The target is an SCP2 domain-containing protein from Actinomycetota, and the sequence used here may be a single domain of it.

Target: MTHRFLSDEWIDAVLSLQEEYRDLVTPTEHSITMNQLIEDTPFGDEPVRMHLDSRSGLTRFGKGHLPEADVTITTDYETAMALFVEGDPQAAMQAFMSGRIAVEGDIAKMMAMQIANAEPTEIQQEVARRLREMTEL

Starting nanobody (VHH): QVQLQESGGGLVQAGGSLRLSCKASGITVPIDLTTWYRQAPGKERELVALILSDGSTYTVDSVKGRFTISRDNVQNTVYLEMNNLKPEDTAVYYCNARNFRRQLSYWGQGTQVTVSS

Co-folded model of the target and the binder:
Amino acid sequence: MTHRFLSDEWIDAVLSLQEEYRDLVTPTEHSITMNQLIEDTPFGDEPVRMHLDSRSGLTRFGKGHLPEADVTITTDYETAMALFVEGDPQAAMQAFMSGRIAVEGDIAKMMAMQIANAEPTEIQQEVARRLREMTEL
Amino acid sequence: QVQLQESGGGLVQAGGSLRLSCKASGITVPIDLTTWYRQAPGKERELVALILSDGSTYTVDSVKGRFTISRDNVQNTVYLEMNNLKPEDTAVYYCNARNFRRQLSYWGQGTQVTVSS
């Protein structure tokens, strides 16, 4: 079953996927909180708000923004899909370096996370493959 | 203000090695990130490797295993060691330095690397 990127159904599927792999994922040493604002979505005029939180040692995505985060990224729907679903980890680094992703806050923490993500584990690669399989287009 | 000077380019046969240097002078702000880019004629400038102030490094897949970025803090110099060079590595190589807090970016003039078959 596939869902449109960032639809409510897609987000619920992603959250379920991360719980499925919870005990298999290697804990990260990168403690970061990140708010994500995705503009120009096909679902209406309001941007989609998500967050990432790795303070527990596990990287966790969630709906909405945290009240405070180390960093906030802003990008558009097409760029977000290309980076998070279709792209490889190098594409995210290159998008940041070229300015296609707007970053506010602790850029050094964001860069450290991007470097770590450039060499994904086998489990992380499997989760990414599952994510692509559940994503329409 | 920060000034960057690249050196170490030149002509080398395929399979050879070069070490590029990016020397920083006039450092008036901390340098958080130093990056090597390259640009071949008629192509877009592309990222090659970068090093953060904490020593973390990143190298793109196309040169991973062949190129190594490093830094000498005493000499304020960032190096790009290039081994097993291929003709497709032919380009002008540029270094760039960034300060995140001040949102400042500085470019060197570039150094030519030419790899003959």
């Amino acid at each position: 079953m596939t869902h449109r990127f960032l639809s409510d159904e897609w987000i619920d599927a992603v959250l379920s996927l991360q719980e499925e792999y919870r005990d298999l994922v290697t804990p990260t040493e990168h403690s970061i909180t990140m708010n994500q604002l995705i503009e120009d979505t096909p679902f209406g005029d309001e941007p989609v708000r998500m967050h990432l939180d790795s303070r527990s040692g596990l990287t966790r995505f969630g709906k909405g923004h945290l009240p405070e985060a180390d960093v906030t990224i802003t990008t558009d729907y097409e760029t977000a899909m290309a980076l998070f679903v279709e792209g490889d980890p190098q594409a995210a680094m290159q998008a940041f370096m070229s300015g296609r992703i707007a970053v506010e806050g602790d850029i050094a923490k964001m860069m450290a996370m991007q470097i770590a993500n450039a060499e994904p584990t086998e489990i992380q690669q499997e989760v990414a493959r599952r994510l692509r399989e559940m994503t329409e287009l | 203000q920060v000034q960057l000077q690249e050196s170490g380019g030149g002509l080398v046969q395929a399979g050879g090695s070069l070490r590029l240097s990016c020397k920083a002078s006039g450092i008036t702000v901390p340098i958080d990130l130093t990056t090597w880019y390259r640009q071949a004629p008629g192509k877009e400038r592309e990222l090659v490797a970068l090093i953060l102030s904490d020593g973390s490094t990143y190298t793109v897949d196309s040169v991973k295993g062949r190129f190594t970025i490093s830094r000498d803090n005493v000499q304020n110099t960032v190096y790009l060691e290039m081994n097993n060079l291929k003709p497709e590595d032919t380009a002008v190589y540029y270094c760039n330095a960034r300060n995140f807090r001040r949102q400042l970016s500085y470019w060197g003039q570039g150094t030519q690397v030419t790899v003959s078959s």

The site is mostly helical and nonpolar, made of target M93, M97, I107, A108, M111, A112 and I115, together with polar Q90 and Q94 and the loop residues A118 and E119. Both chains are numbered sequentially, without an antibody numbering scheme, and every edit is to the binder. All structures and binding effects here come from a model, not from experiments.

## Variant 1

L52I + S105D decreases predicted affinity. In CDR2, L52 lies against target M111 and I115, while S105 in CDR3 has no stable contact. The variant cannot be placed on the target with confidence. Isoleucine branches closer to the backbone and may fit less well, but the new charge at 105 could also contribute.

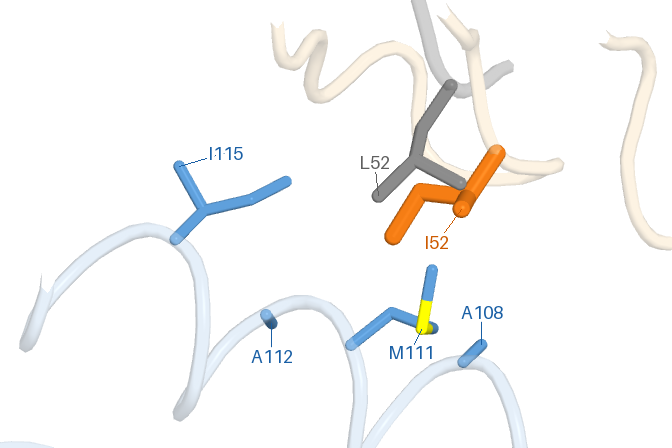
L52I near target A108, M111, A112 and I115, with the old side chain gray, the new one orange and target residues blue. In every panel, a dashed line is a polar contact in that particular model; the text goes by what most predictions agree on, which may be fewer bonds.

## Variant 2

R98Y is predicted to be very harmful. R98 in CDR3 only grazes target F96 and M97, yet tyrosine leaves no reliable binding pose. Such light contact does not explain the loss; arginine may help shape the loop.

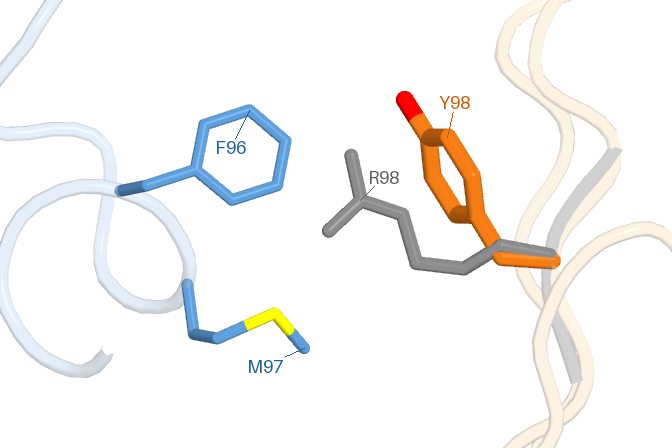
R98Y overlaid on the earlier pose, near target F96 and M97.

## Variant 3

With F100N, the nanobody is less likely to bind, by the model. The CDR3 ring of F100 covers target I107, A108 and M111. Asparagine is smaller and polar, probably a poor match for this greasy patch, and the pose becomes uncertain.

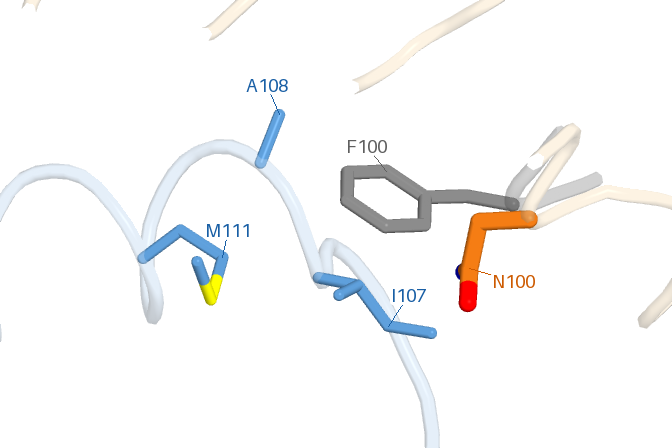
F100N overlaid on the earlier pose, near target I107, A108 and M111.

## Variant 4

L52N + Y58F sharply lowers predicted affinity. In CDR2, Y58 hydrogen-bonds to target Q90 and rests against M93, I115 and A118. The edits remove its hydroxyl and put an amide where L52 meets target M111 and I115. No dependable pose remains, and the two effects cannot be separated here.

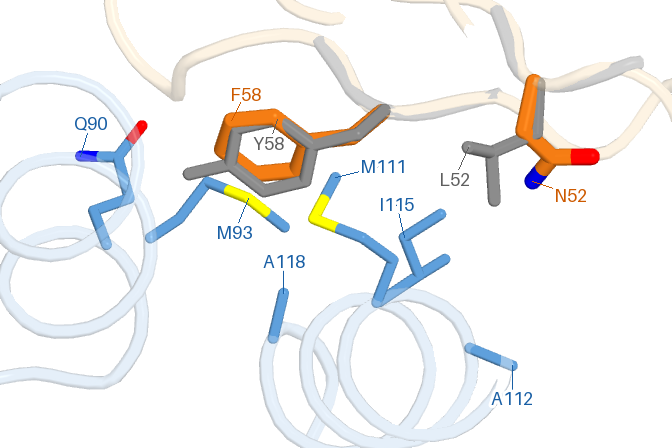
L52N + Y58F overlaid on the earlier pose, near target Q90, M93, M111 and I115.

## Variant 5

L52G + F100E makes binding far less likely, by the model, which finds no convincing pose. Both original side chains touch target M111. Glycine would leave a gap there, and glutamate would bring a charge to a nonpolar surface, so either could be responsible.

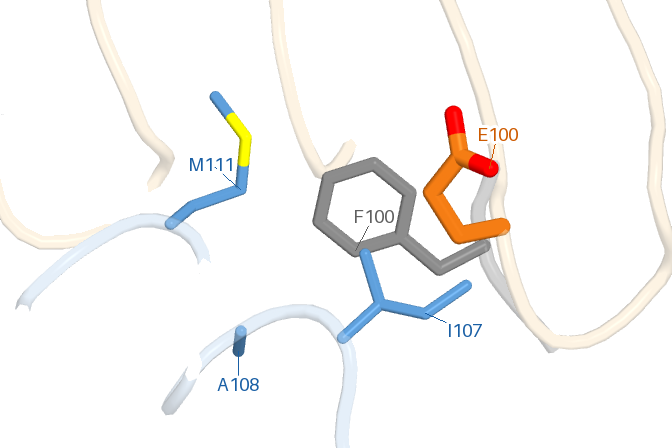
F100E overlaid on the earlier pose, near target I107, A108 and M111.

## Variant 6

F100I brings a large decrease in predicted affinity. Isoleucine keeps the position hydrophobic, but the model no longer settles on a pose. Covering target I107, A108 and M111 seems to take the reach or flat face of a ring.

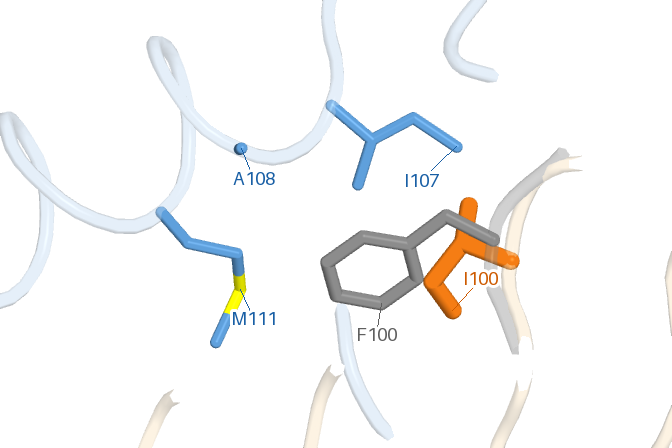
F100I overlaid on the earlier pose, near target I107, A108 and M111.

## Variant 7

For L50I + Y58R, the predicted harm is severe. L50 in CDR2 nestles against target M97 and M111, and isoleucine changes its shape. Arginine replaces the neighbouring ring at 58 with a charged chain beside target M93 and I115. Either change might account for the unresolved pose.

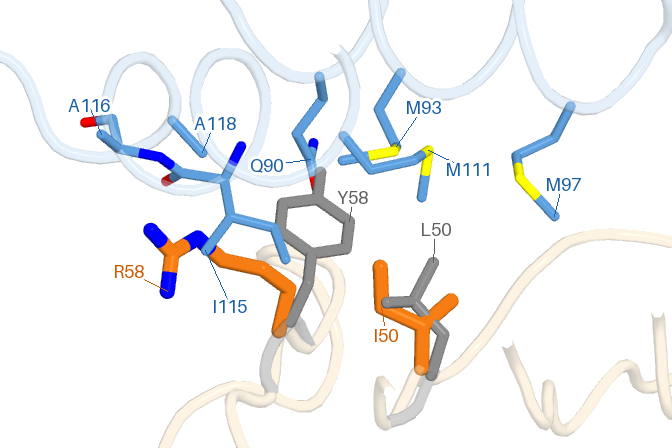
L50I + Y58R overlaid on the earlier pose, near target Q90, M93, M97, M111 and I115.

## Variant 8

T59S increases predicted affinity and becomes the current lead. T59 in CDR2 just brushes target Q90, and serine makes no lasting contact, so direct contacts do not explain the gain. Removing a methyl group may let this stretch of backbone settle differently.

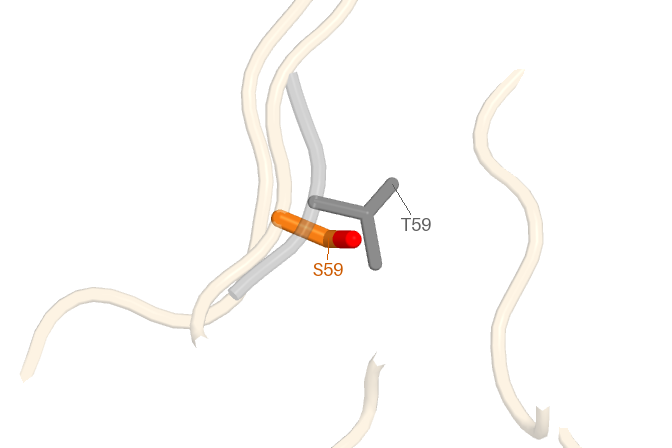
T59S, with no target residue close enough to be drawn.

## Variant 9

V29F + Q103E is predicted to be harmless, though no improvement, and is not carried forward. Neither position 29 in CDR1 nor 103 in CDR3 holds a contact before or after. The added bulk and charge probably fall outside the interface.

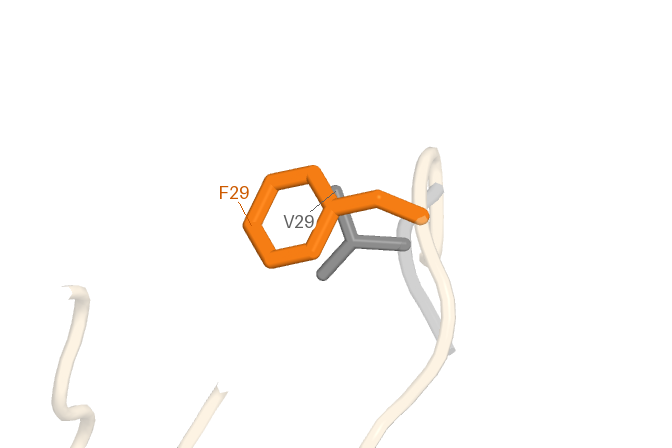
V29F, with no target residue close enough to be drawn.

## Variant 10

Predicted affinity falls steeply with L52K, and the pose is no longer trustworthy. Leucine offers target M111 and I115 a purely nonpolar surface. Lysine would have to shed water from its charged tip to sit there, a likely reason for the loss.

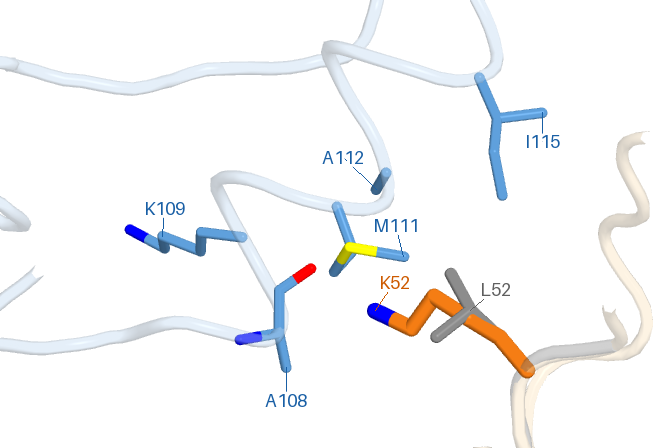
L52K overlaid on the earlier pose, near target A108, K109, M111 and I115.

## Variant 11

Y58F is predicted to be helpful and joins T59S in the current lead. Going into this edit, Y58 touches target M93 and A118 and no longer shows its hydrogen bond to Q90, so the hydroxyl may be expendable. F58 lies against Q90 and M93 instead. Binder D61 and the S59 backbone gain hydrogen bonds to Q90, while binder V60 loses contact with it. In hindsight, L52N looks the likelier cause of the loss in variant 4, although that variant lacked T59S.

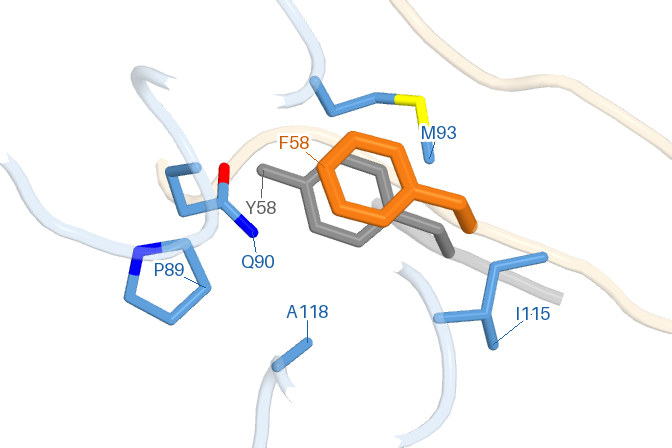
Y58F near target Q90, M93, I115 and A118.

## Variant 12

T35I leaves the nanobody much less likely to bind, by the model. T35 in CDR1 sits against target M97, and with isoleucine no clear pose emerges. A greasier residue might seem to suit methionine, but there may be no room for it, or the threonine hydroxyl may support the binder's fold.

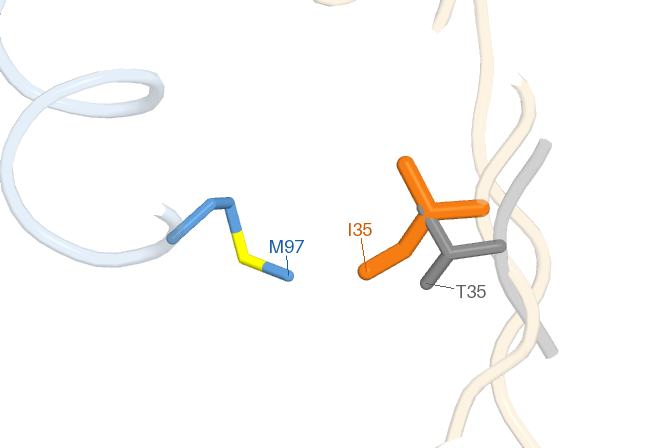
T35I near target M97.

## Variant 13

F58W + R102G raises predicted affinity, and both edits pass into the current lead. W58 keeps the contacts with target Q90 and M93, and its larger ring system also reaches I115. Position 102 in CDR3 stays clear of the target as either residue. The wider aromatic cover is a plausible explanation, but glycine could also alter the loop, and neither edit is tested alone.

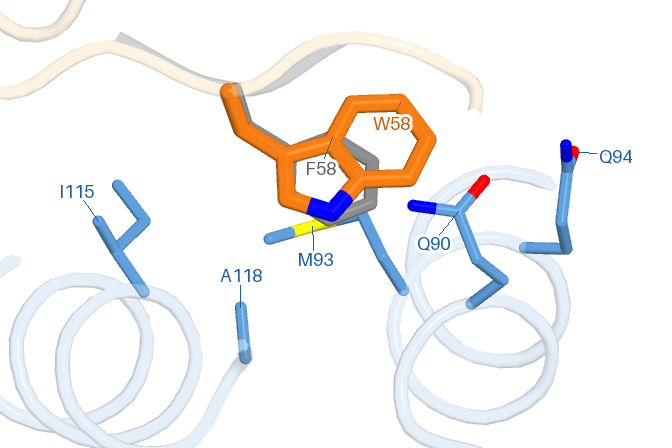
F58W near target Q90, M93, Q94, I115 and A118.

## Variant 14

L50W is strongly harmful in the prediction. In the current lead, L50 meets three target methionines, M93, M97 and M111. Tryptophan is probably too bulky for this central spot, and the model cannot seat the variant reliably.

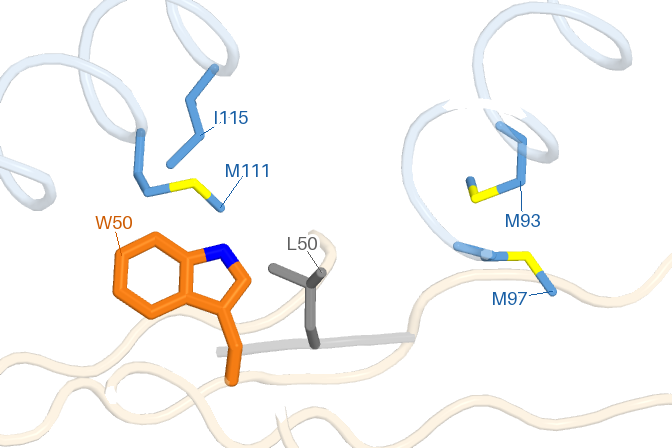
L50W near target M93, M97, M111 and I115.

## Variant 15

With R98N, predicted affinity drops a long way. R98 makes only glancing contact with target M97, yet the pose again becomes uncertain. Both an aromatic and a small polar replacement cost heavily, suggesting a role for arginine that its contacts do not reveal.

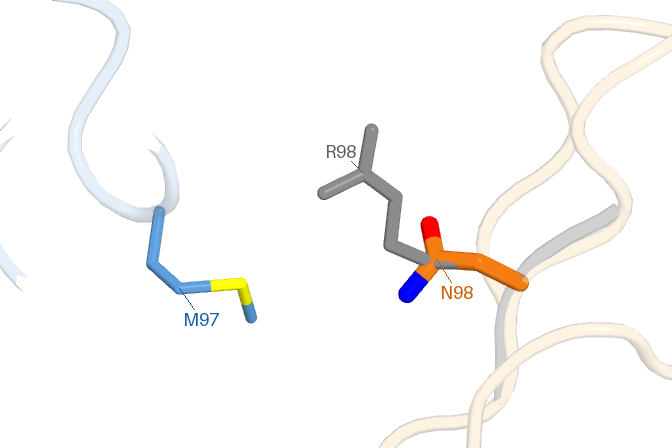
R98N overlaid on the earlier pose, near target M97.

## Variant 16

L52M leaves predicted affinity about the same, so the current lead keeps leucine. M52 still touches target M111 but trades I115 for A108, and binder W58 also loses I115. A flexible nonpolar chain appears able to adapt here, without a net benefit.

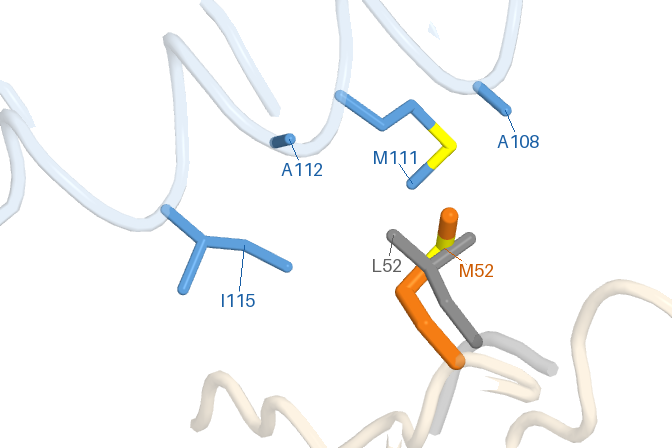
L52M near target A108, M111, A112 and I115.

## Variant 17

By the model, W58Y + F100L is far less likely to bind, and its placement is unclear. The edits shrink the ring against target Q90, M93 and I115 and remove the one against I107, A108 and M111. Tyrosine at 58 supported a pose in earlier leads, whereas every replacement of F100 has accompanied a loss. F100L is therefore the stronger suspect, though it is not isolated.

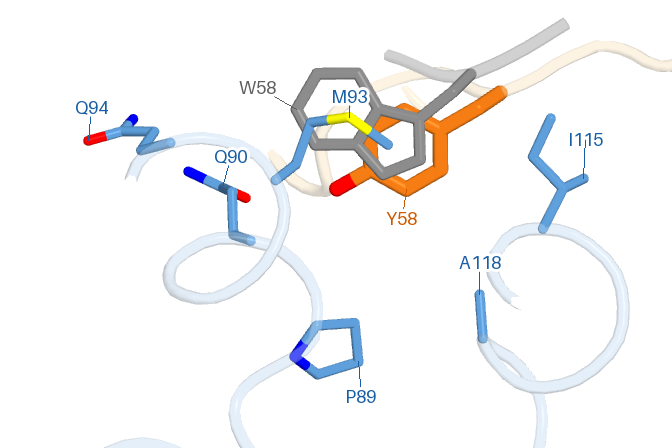
W58Y near target Q90, M93, I115 and A118.

## Variant 18

L50V causes a large fall in predicted affinity. The shorter valine gives up the contacts with target M93, M97 and M111. Binder L33 also loses M111 and F100 loses A108, and a new hydrogen bond from binder R98 to the M97 backbone does not compensate. Alongside L50W, this suggests a space closely matched to leucine.

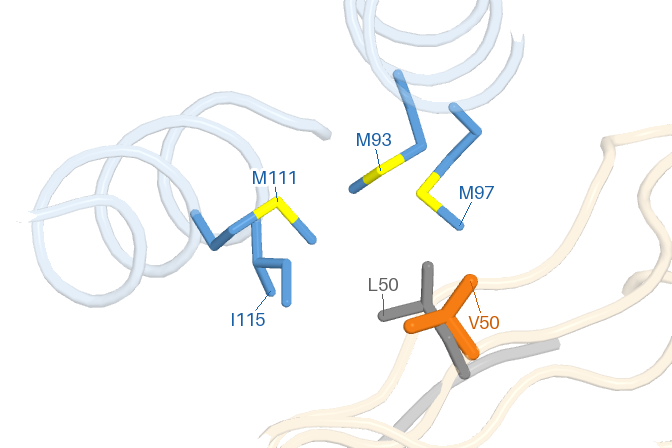
L50V near target M93, M97, M111 and I115.

## The overall best design

Variant 13 is the best design, carrying Y58W + T59S + R102G relative to the start. It is far more likely to bind than the starting nanobody, by the model, and its interface is predicted with confidence.

Final sequence: QVQLQESGGGLVQAGGSLRLSCKASGITVPIDLTTWYRQAPGKERELVALILSDGSTWSVDSVKGRFTISRDNVQNTVYLEMNNLKPEDTAVYYCNARNFRGQLSYWGQGTQVTVSS

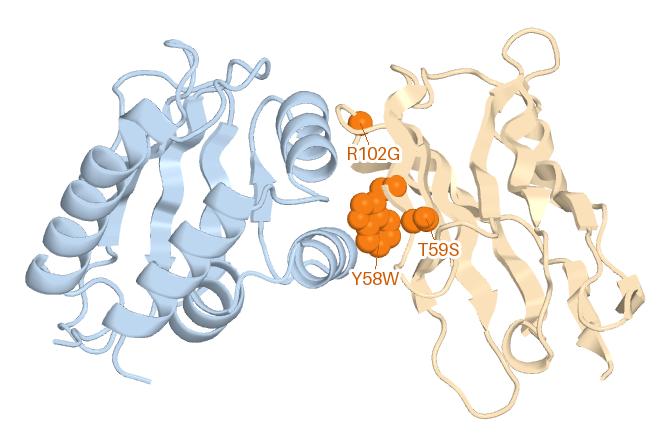
The final complex, with the target pale blue, the binder pale orange and side chains that differ from the start as orange spheres.

## What this target wants

The predictions favor closely fitted nonpolar side chains over target M93, M97, M111 and I115. Binder L50 sits at the centre, supported by L33 against M97 and M111 and by framework L47 against Q94 and M97. Position 52 suits leucine or methionine, and position 100 favors phenylalanine over target I107, A108 and M111. Position 58 favors an aromatic ring, with tryptophan spanning Q90, M93 and I115 in the best design.

The polar contacts lie at the rim. The S59 backbone and framework D61 hydrogen-bond to target Q90, and framework K64 forms a salt bridge with target E119. Serine is favored over threonine at 59, and T35 and R98 are best kept despite their modest contacts.

The predictions argue against polar or charged residues at 52 and 100, much larger or smaller side chains at 50, and extra bulk at 35. Even swaps between hydrophobic residues can be costly here, so shape appears to matter along with chemistry.